Designing a nanobody against bacterial HPr

The most distinctive residue of the target, the bacterial phosphocarrier protein HPr, is the histidine that carries its phosphate group. Here we make replacements in a nanobody and compare each candidate with the working design, the best one so far. Nothing is tested at the bench: structures and effects on binding are all computed.

Target sequence: MIRKKFVINAKYGVHLRPAVRIYEAIKDSRSKVEIKKDDNVVDARSTLGIITLNILPGDTIEIIVNGPDEQEVIERLTNLIEYQRLGEEDDN

Starting nanobody: QVQLVESGGGLVQAGGSLRLSCAASGSTISTYAIGWYRQAPGKQRELVAVINGNGGTGYADSVEGRSTISSDNAKNTVYLQLSSLKPEDTAVYYCNAVRQFPSRGEPIESYWGQGTQVTVSS

The two are predicted to dock like this:
Amino acid sequence: MIRKKFVINAKYGVHLRPAVRIYEAIKDSRSKVEIKKDDNVVDARSTLGIITLNILPGDTIEIIVNGPDEQEVIERLTNLIEYQRLGEEDDN
Amino acid sequence: QVQLVESGGGLVQAGGSLRLSCAASGSTISTYAIGWYRQAPGKQRELVAVINGNGGTGYADSVEGRSTISSDNAKNTVYLQLSSLKPEDTAVYYCNAVRQFPSRGEPIESYWGQGTQVTVSS
Repeated sequence: MIRKKFVINAKYGVHLRPAVRIYEAIKDSRSKVEIKKDDNVVDARSTLGIITLNILPGDTIEIIVNGPDEQEVIERLTNLIEYQRLGEEDDN
Repeated sequence: QVQLVESGGGLVQAGGSLRLSCAASGSTISTYAIGWYRQAPGKQRELVAVINGNGGTGYADSVEGRSTISSDNAKNTVYLQLSSLKPEDTAVYYCNAVRQFPSRGEPIESYWGQGTQVTVSS
């Protein structure tokens, strides 16, 4: 099981398109993936659940990955969230 | 507190189109994010499309360019238009409503319909 905290740097936080990108990044994984903000935890395969967390720029979230490919999953999510800024340049 | 009823499924030939409806009752859909999911036999339930109360939309890669999600708040209904249908689109399609602003520490409220069967023949 891997737990990693992220400070969200995407200009508009985690709205519909970033939430879909998170789902697409993990949909074929064999691991359980959860996203936690404050006291609320959602399944990362629930794109609607991610949206309801109302994740804004500067918010800290925790991603919890548990499964056989957990290391690959957390590396992929780290790249998406921190370096690609949830793909925000493609939204324009 | 929210009840969802899907309709509009059926048998359609490949290349055809369908419009699915998700009629909501018990609350207004504007306070929810609404999504369409599908599940084929032996497969995991997968995302198709999502819409929020502000009209923002998102689409899974598998249907992008072939689907449109929309809402009619006056009818309390969300629509999914599917076009250029393929046999691999055959599945039960479910709508899902999730309350956008849960109380701190409370489980996310999630409501599902019973589903509507879409069958695409070759």

Residues are numbered sequentially along each chain, with no antibody scheme. The histidine, target H15, sits in a loop beside helical L16. Nearby lie a helical stretch including L48 and T52, and a strand from N40 to D43.

Problem. Binder P102, in CDR3, rests against target T52. Classify the effect of P102S on predicted affinity: enhancing, neutral or detrimental?

Solution. Enhancing, so this becomes the working design. S102 holds no lasting contact, but the pose shifts. Binder Y37 now packs against target L48 and hydrogen-bonds to its backbone, while binder L47 leaves target V20 and Y23 for L16. A small, flexible serine may permit this seating.

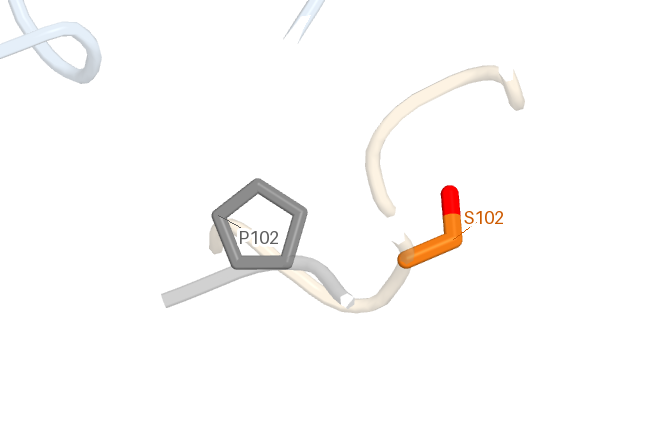
P102S, with the old binder laid onto the new pose and no target residue near enough to draw; close-ups show old side chains gray, new ones orange and target residues blue. Here and below, any dashes link polar atoms that lie close in one sampled model; the text goes by what most predictions agree on, which may be fewer bonds.

Problem. Binder F101, in CDR3, now has no stable contact. Does F101P help or hurt modelled binding?

Solution. Neither, and it is set aside. P101 also finds no partner. The pose shifts, and binder Q100 gains target T52, but the recent contacts with L48 and L16 go, perhaps cancelling the gain.

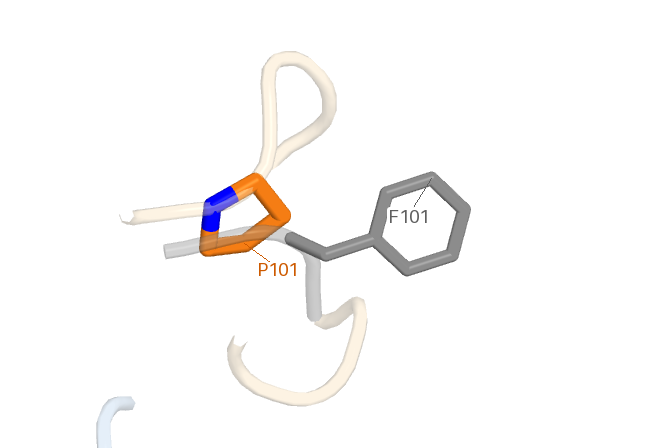
F101P, with no target residue in range.

Problem. Binder I34, in CDR1, grazes target L48, and V98, in CDR3, packs against L48 and T52. How would a candidate carrying I34M and V98G fare?

Solution. It is predicted to fare far worse, with no reliable pose. Glycine removes a hydrophobic side chain facing the helix, and methionine may disturb CDR1. Either could be responsible.

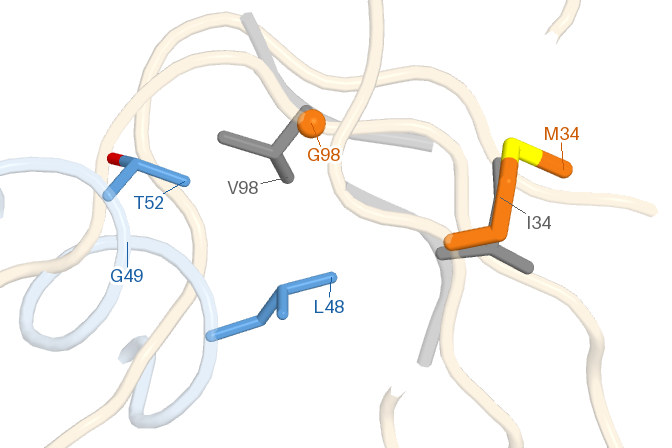
I34M and V98G on the earlier pose, beside target L48, G49 and T52.

Problem. We need a binder at least as good as the working design. In its CDR3, neither F101 nor P107 holds a steady contact. Does F101P with P107L clear that bar?

Solution. Yes, it is predicted to surpass it, and both are kept. P101 brushes target N40 and binder Q100 gains T52, while L107 has no regular partner. Since F101P alone was neutral, P107L probably contributes, perhaps by reshaping the loop.

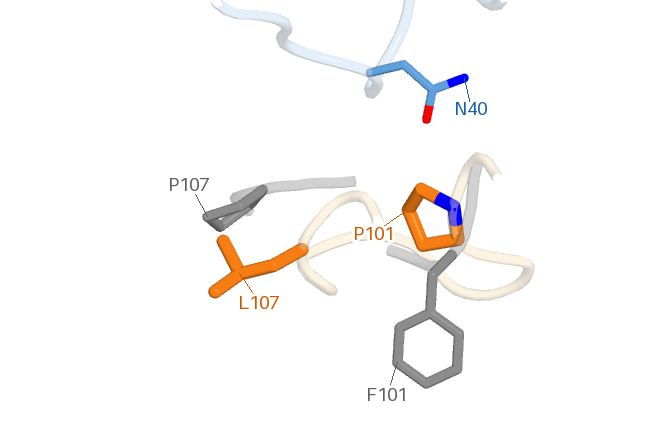
F101P and P107L near target N40.

Problem. Binder G58, in CDR2, just reaches target L16, and I108, in CDR3, skims V42 and T52. Will G58Q with I108L engage the target more strongly?

Solution. Yes, far more strongly in the prediction, and both carry forward. Q58 packs against L16 and hydrogen-bonds to its backbone. L108 lies against target N40 and V42 and forms a backbone-to-backbone hydrogen bond with V41. Anchoring both ends of the site plausibly outweighs a lost salt bridge from binder E64 to target R17, though the credit cannot be divided.

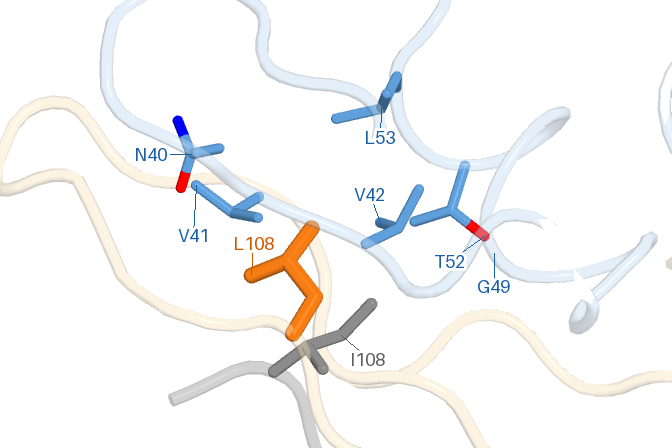
I108L among target N40, V41, V42 and T52.

Problem. Binder I34 and G35, in CDR1, lightly touch target L48, and Y59, in CDR2, grazes L16. Is the combination of I34E, G35F and Y59D predicted to be enhancing, neutral or detrimental?

Solution. Severely detrimental, and no dependable pose emerges. Two acids near hydrophobic residues and a ring where there was no side chain are all plausible causes.

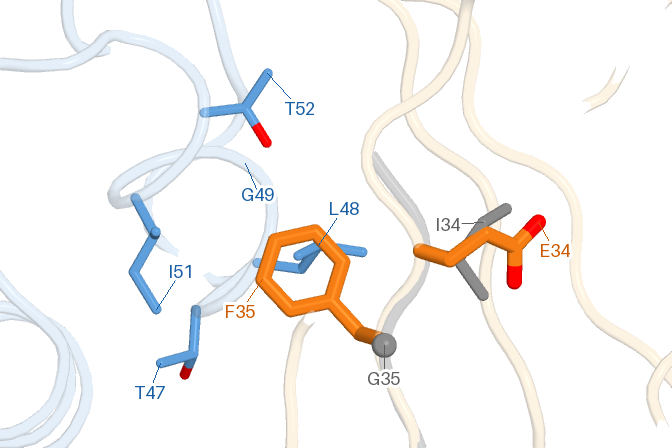
I34E and G35F on the earlier pose, near target T47, L48 and I51.

Problem. Binder P101 now packs against target N40 and T52. Does reverting it, P101F, help or hurt predicted binding?

Solution. Neither, so proline stays. F101 has no lasting contact and the binder sits differently, which suggests that proline's contacts are dispensable here.

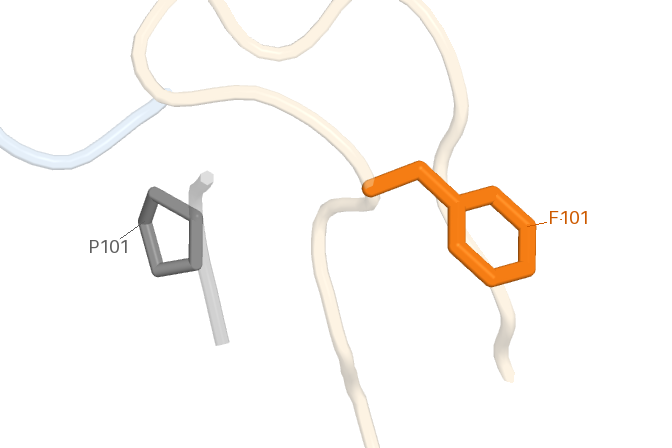
P101F, with the old binder laid onto the new pose and no target residue in range.

Problem. In CDR3, binder S103 and S110 lack steady contacts, while L108 touches target N40 and V42 and bonds to V41. How would S103P, L108F and S110D fare together?

Solution. Better, by prediction, and all three join the working design. F108 keeps the backbone bond and spreads across target V42, D43 and S46. P103 only brushes target D39, and D110 has no stable partner. The broad ring is a likely contributor, but it is not isolated here.

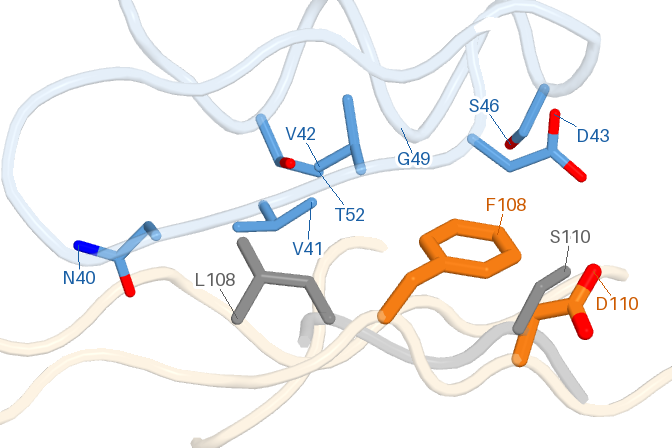
L108F and S110D, with target V41, V42, D43 and S46.

Problem. Binder F108 covers target V42, D43 and S46 and bonds to V41. Does F108W at least match the working design?

Solution. No, it is predicted to fall far short. W108 touches V42 and G49 but loses the V41 bond, and binder V98 and P101 let go of target T52. The larger ring probably cannot fit without displacing the loop.

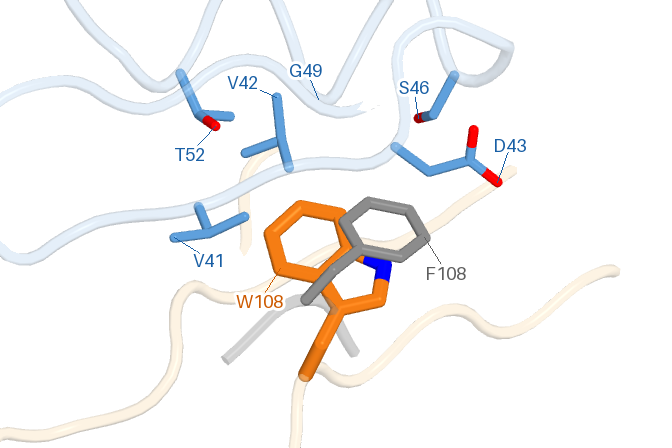
F108W among target V41, V42, S46 and G49.

Problem. In CDR3, binder N96 packs against target L48, and G105 skims D39 and N40. Will N96I with G105E strengthen binding?

Solution. No, binding is predicted to be far weaker, and no pose is trustworthy. Isoleucine may crowd L48, or glutamate may be repelled by D39 and restrict a loop that needs glycine.

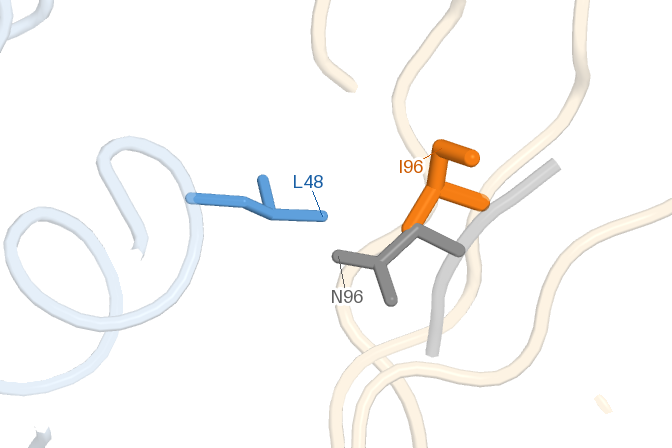
N96I beside target L48.

Problem. Binder P101 rests on target N40 and T52, and F108 lies along V41 to D43 and S46. How would you classify P101A with F108I?

Solution. Highly detrimental to predicted affinity. A101 loses its contacts, I108 merely grazes V42 and T52, and binder S102 and E106 lose hydrogen bonds to N40. Isoleucine, branched near its backbone, may suit this spot poorly, though alanine could share the blame.

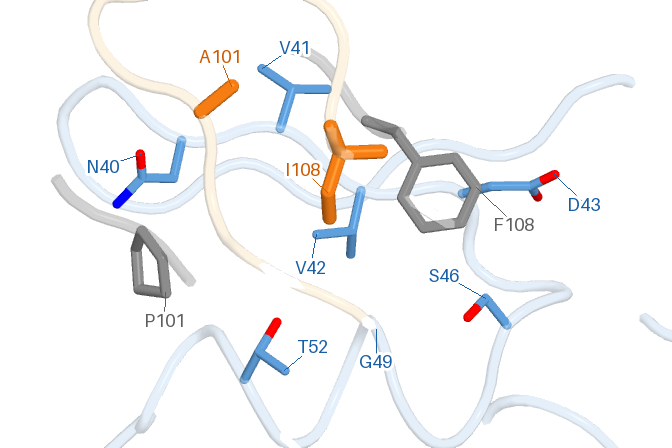
P101A and F108I near target N40, V42 and T52.

Problem. Binder Q58 touches target H15 and L16 and bonds to the L16 backbone, while L107 brushes V41. Do Q58N and L107P together help or hurt?

Solution. They hurt modelled binding. N58 still touches L16 but seems too short for the hydrogen bond. P107 has no steady contact, and binder E106 and F108 both lose their backbone bonds to V41, perhaps because proline bends the segment between them.

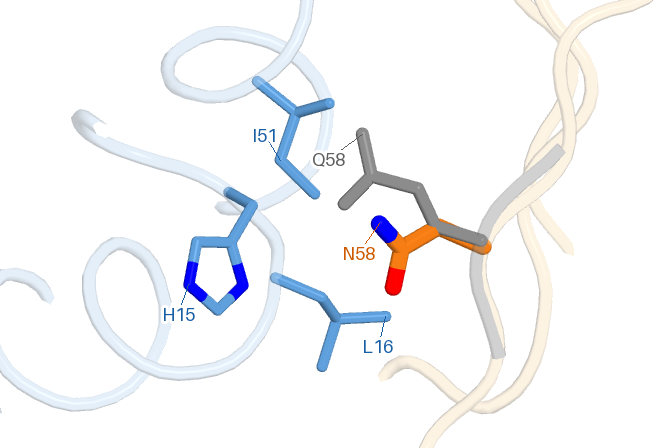
Q58N beside target H15, L16 and I51.

Problem. Binder Y59 grazes target L16, and S102 makes a backbone hydrogen bond to N40. How would Y59P with S102L fare?

Solution. Far worse, in the prediction. P59 only skims target V20, and L102 only T52. The pose shifts, with binder L47 returning to target V20 and Y23 and binder Y37 releasing L48. This echoes the starting design and hints that position 102 steers the pose, although P59 may also distort CDR2.

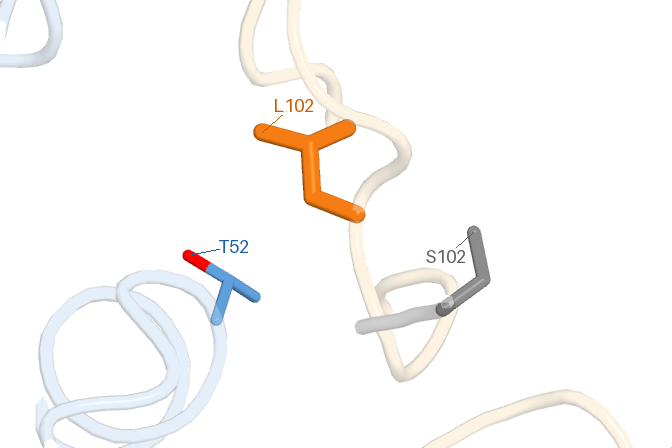
S102L near target T52, with the old binder laid onto the new pose.

Problem. Binder Q58 bonds to target L16 and touches H15, and G105 lies lightly against D39 and N40. Does Q58M with G105A hold level with the working design?

Solution. No, its predicted binding falls far below. M58 packs against target L16 and I51 but lacks the amide that made the hydrogen bond. A105 just reaches D39, and binder Q44 loses its bond to target K27. The missing amide or a stiffer CDR3 could explain the drop.

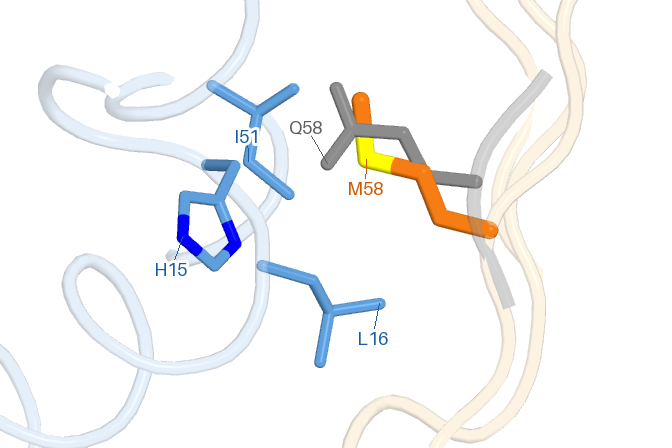
Q58M beside target H15, L16 and I51.

Problem. Binder F108 bonds to target V41 and covers V42, D43 and S46. Will F108E engage the target more strongly?

Solution. No, far less strongly, as modelled. E108 finds no steady partner, and binder S102 and E106 lose their hydrogen bonds to the strand. An acid probably sits badly between hydrophobic V42 and acidic D43.

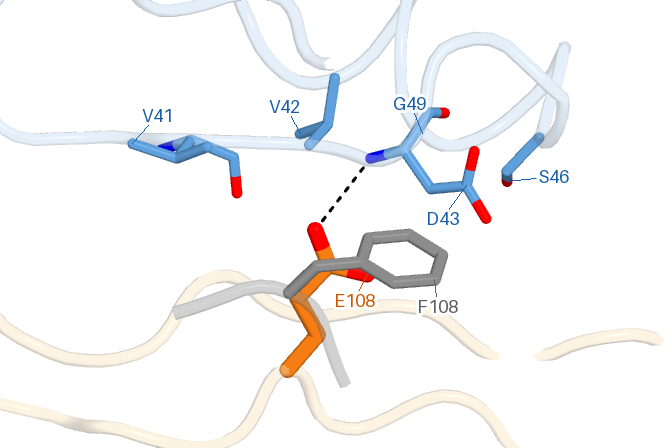
F108E near target V41, V42, D43 and S46.

Problem. Binder P101 touches target N40 and T52, and F108 spans V42, D43 and S46 while bonding to V41. Is P101F with F108L enhancing, neutral or detrimental?

Solution. Detrimental, by prediction. F101 has no stable contact. L108 keeps the V41 bond and touches N40 and V42, but binder S102 and E106 lose their bonds to the strand. P101F was neutral in an earlier design, so losing the ring at 108 is the likelier cause.

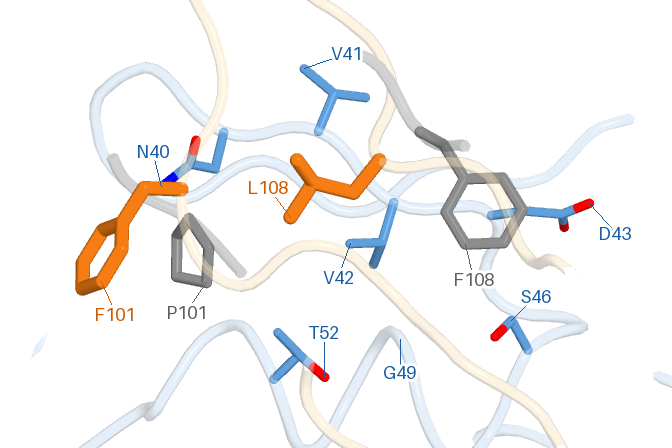
P101F and F108L near target N40, V41, V42 and T52.

The best design carries G58Q, F101P, P102S, S103P, P107L, I108F and S110D. It is predicted to bind far better than the start, with a confidently modelled interface.

Final nanobody: QVQLVESGGGLVQAGGSLRLSCAASGSTISTYAIGWYRQAPGKQRELVAVINGNGGTQYADSVEGRSTISSDNAKNTVYLQLSSLKPEDTAVYYCNAVRQPSPRGELFEDYWGQGTQVTVSS

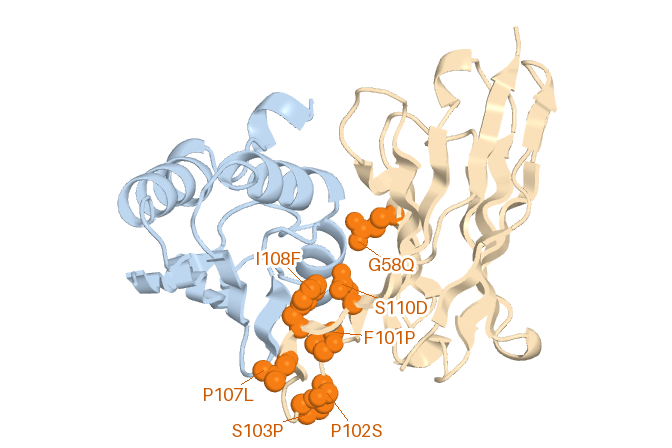
The final complex, with the target pale blue, the binder pale orange and changed side chains as orange spheres.

The predictions favor a binder that holds three parts of HPr. Target L48 is enclosed by binder A33, Y37, V50, N96 and V98, with Y37 also bonding to its backbone. At target L16, the preferred residue is a glutamine at binder 58, long and polar enough to reach the backbone. Along the strand, binder S102, E106 and F108 make backbone hydrogen bonds to target N40 and V41. Phenylalanine suits 108 best among the residues tried, apparently with a small residue at 102 and leucine rather than proline at 107. At the edges, binder D61 pairs with target R17, and binder Q44 with target K27.

The predictions most clearly disfavor tryptophan or glutamate at binder 108. They also argue against replacing Q58 or G105, or adding bulk or charge or removing packing around target L48, though these cautions rest on combined replacements.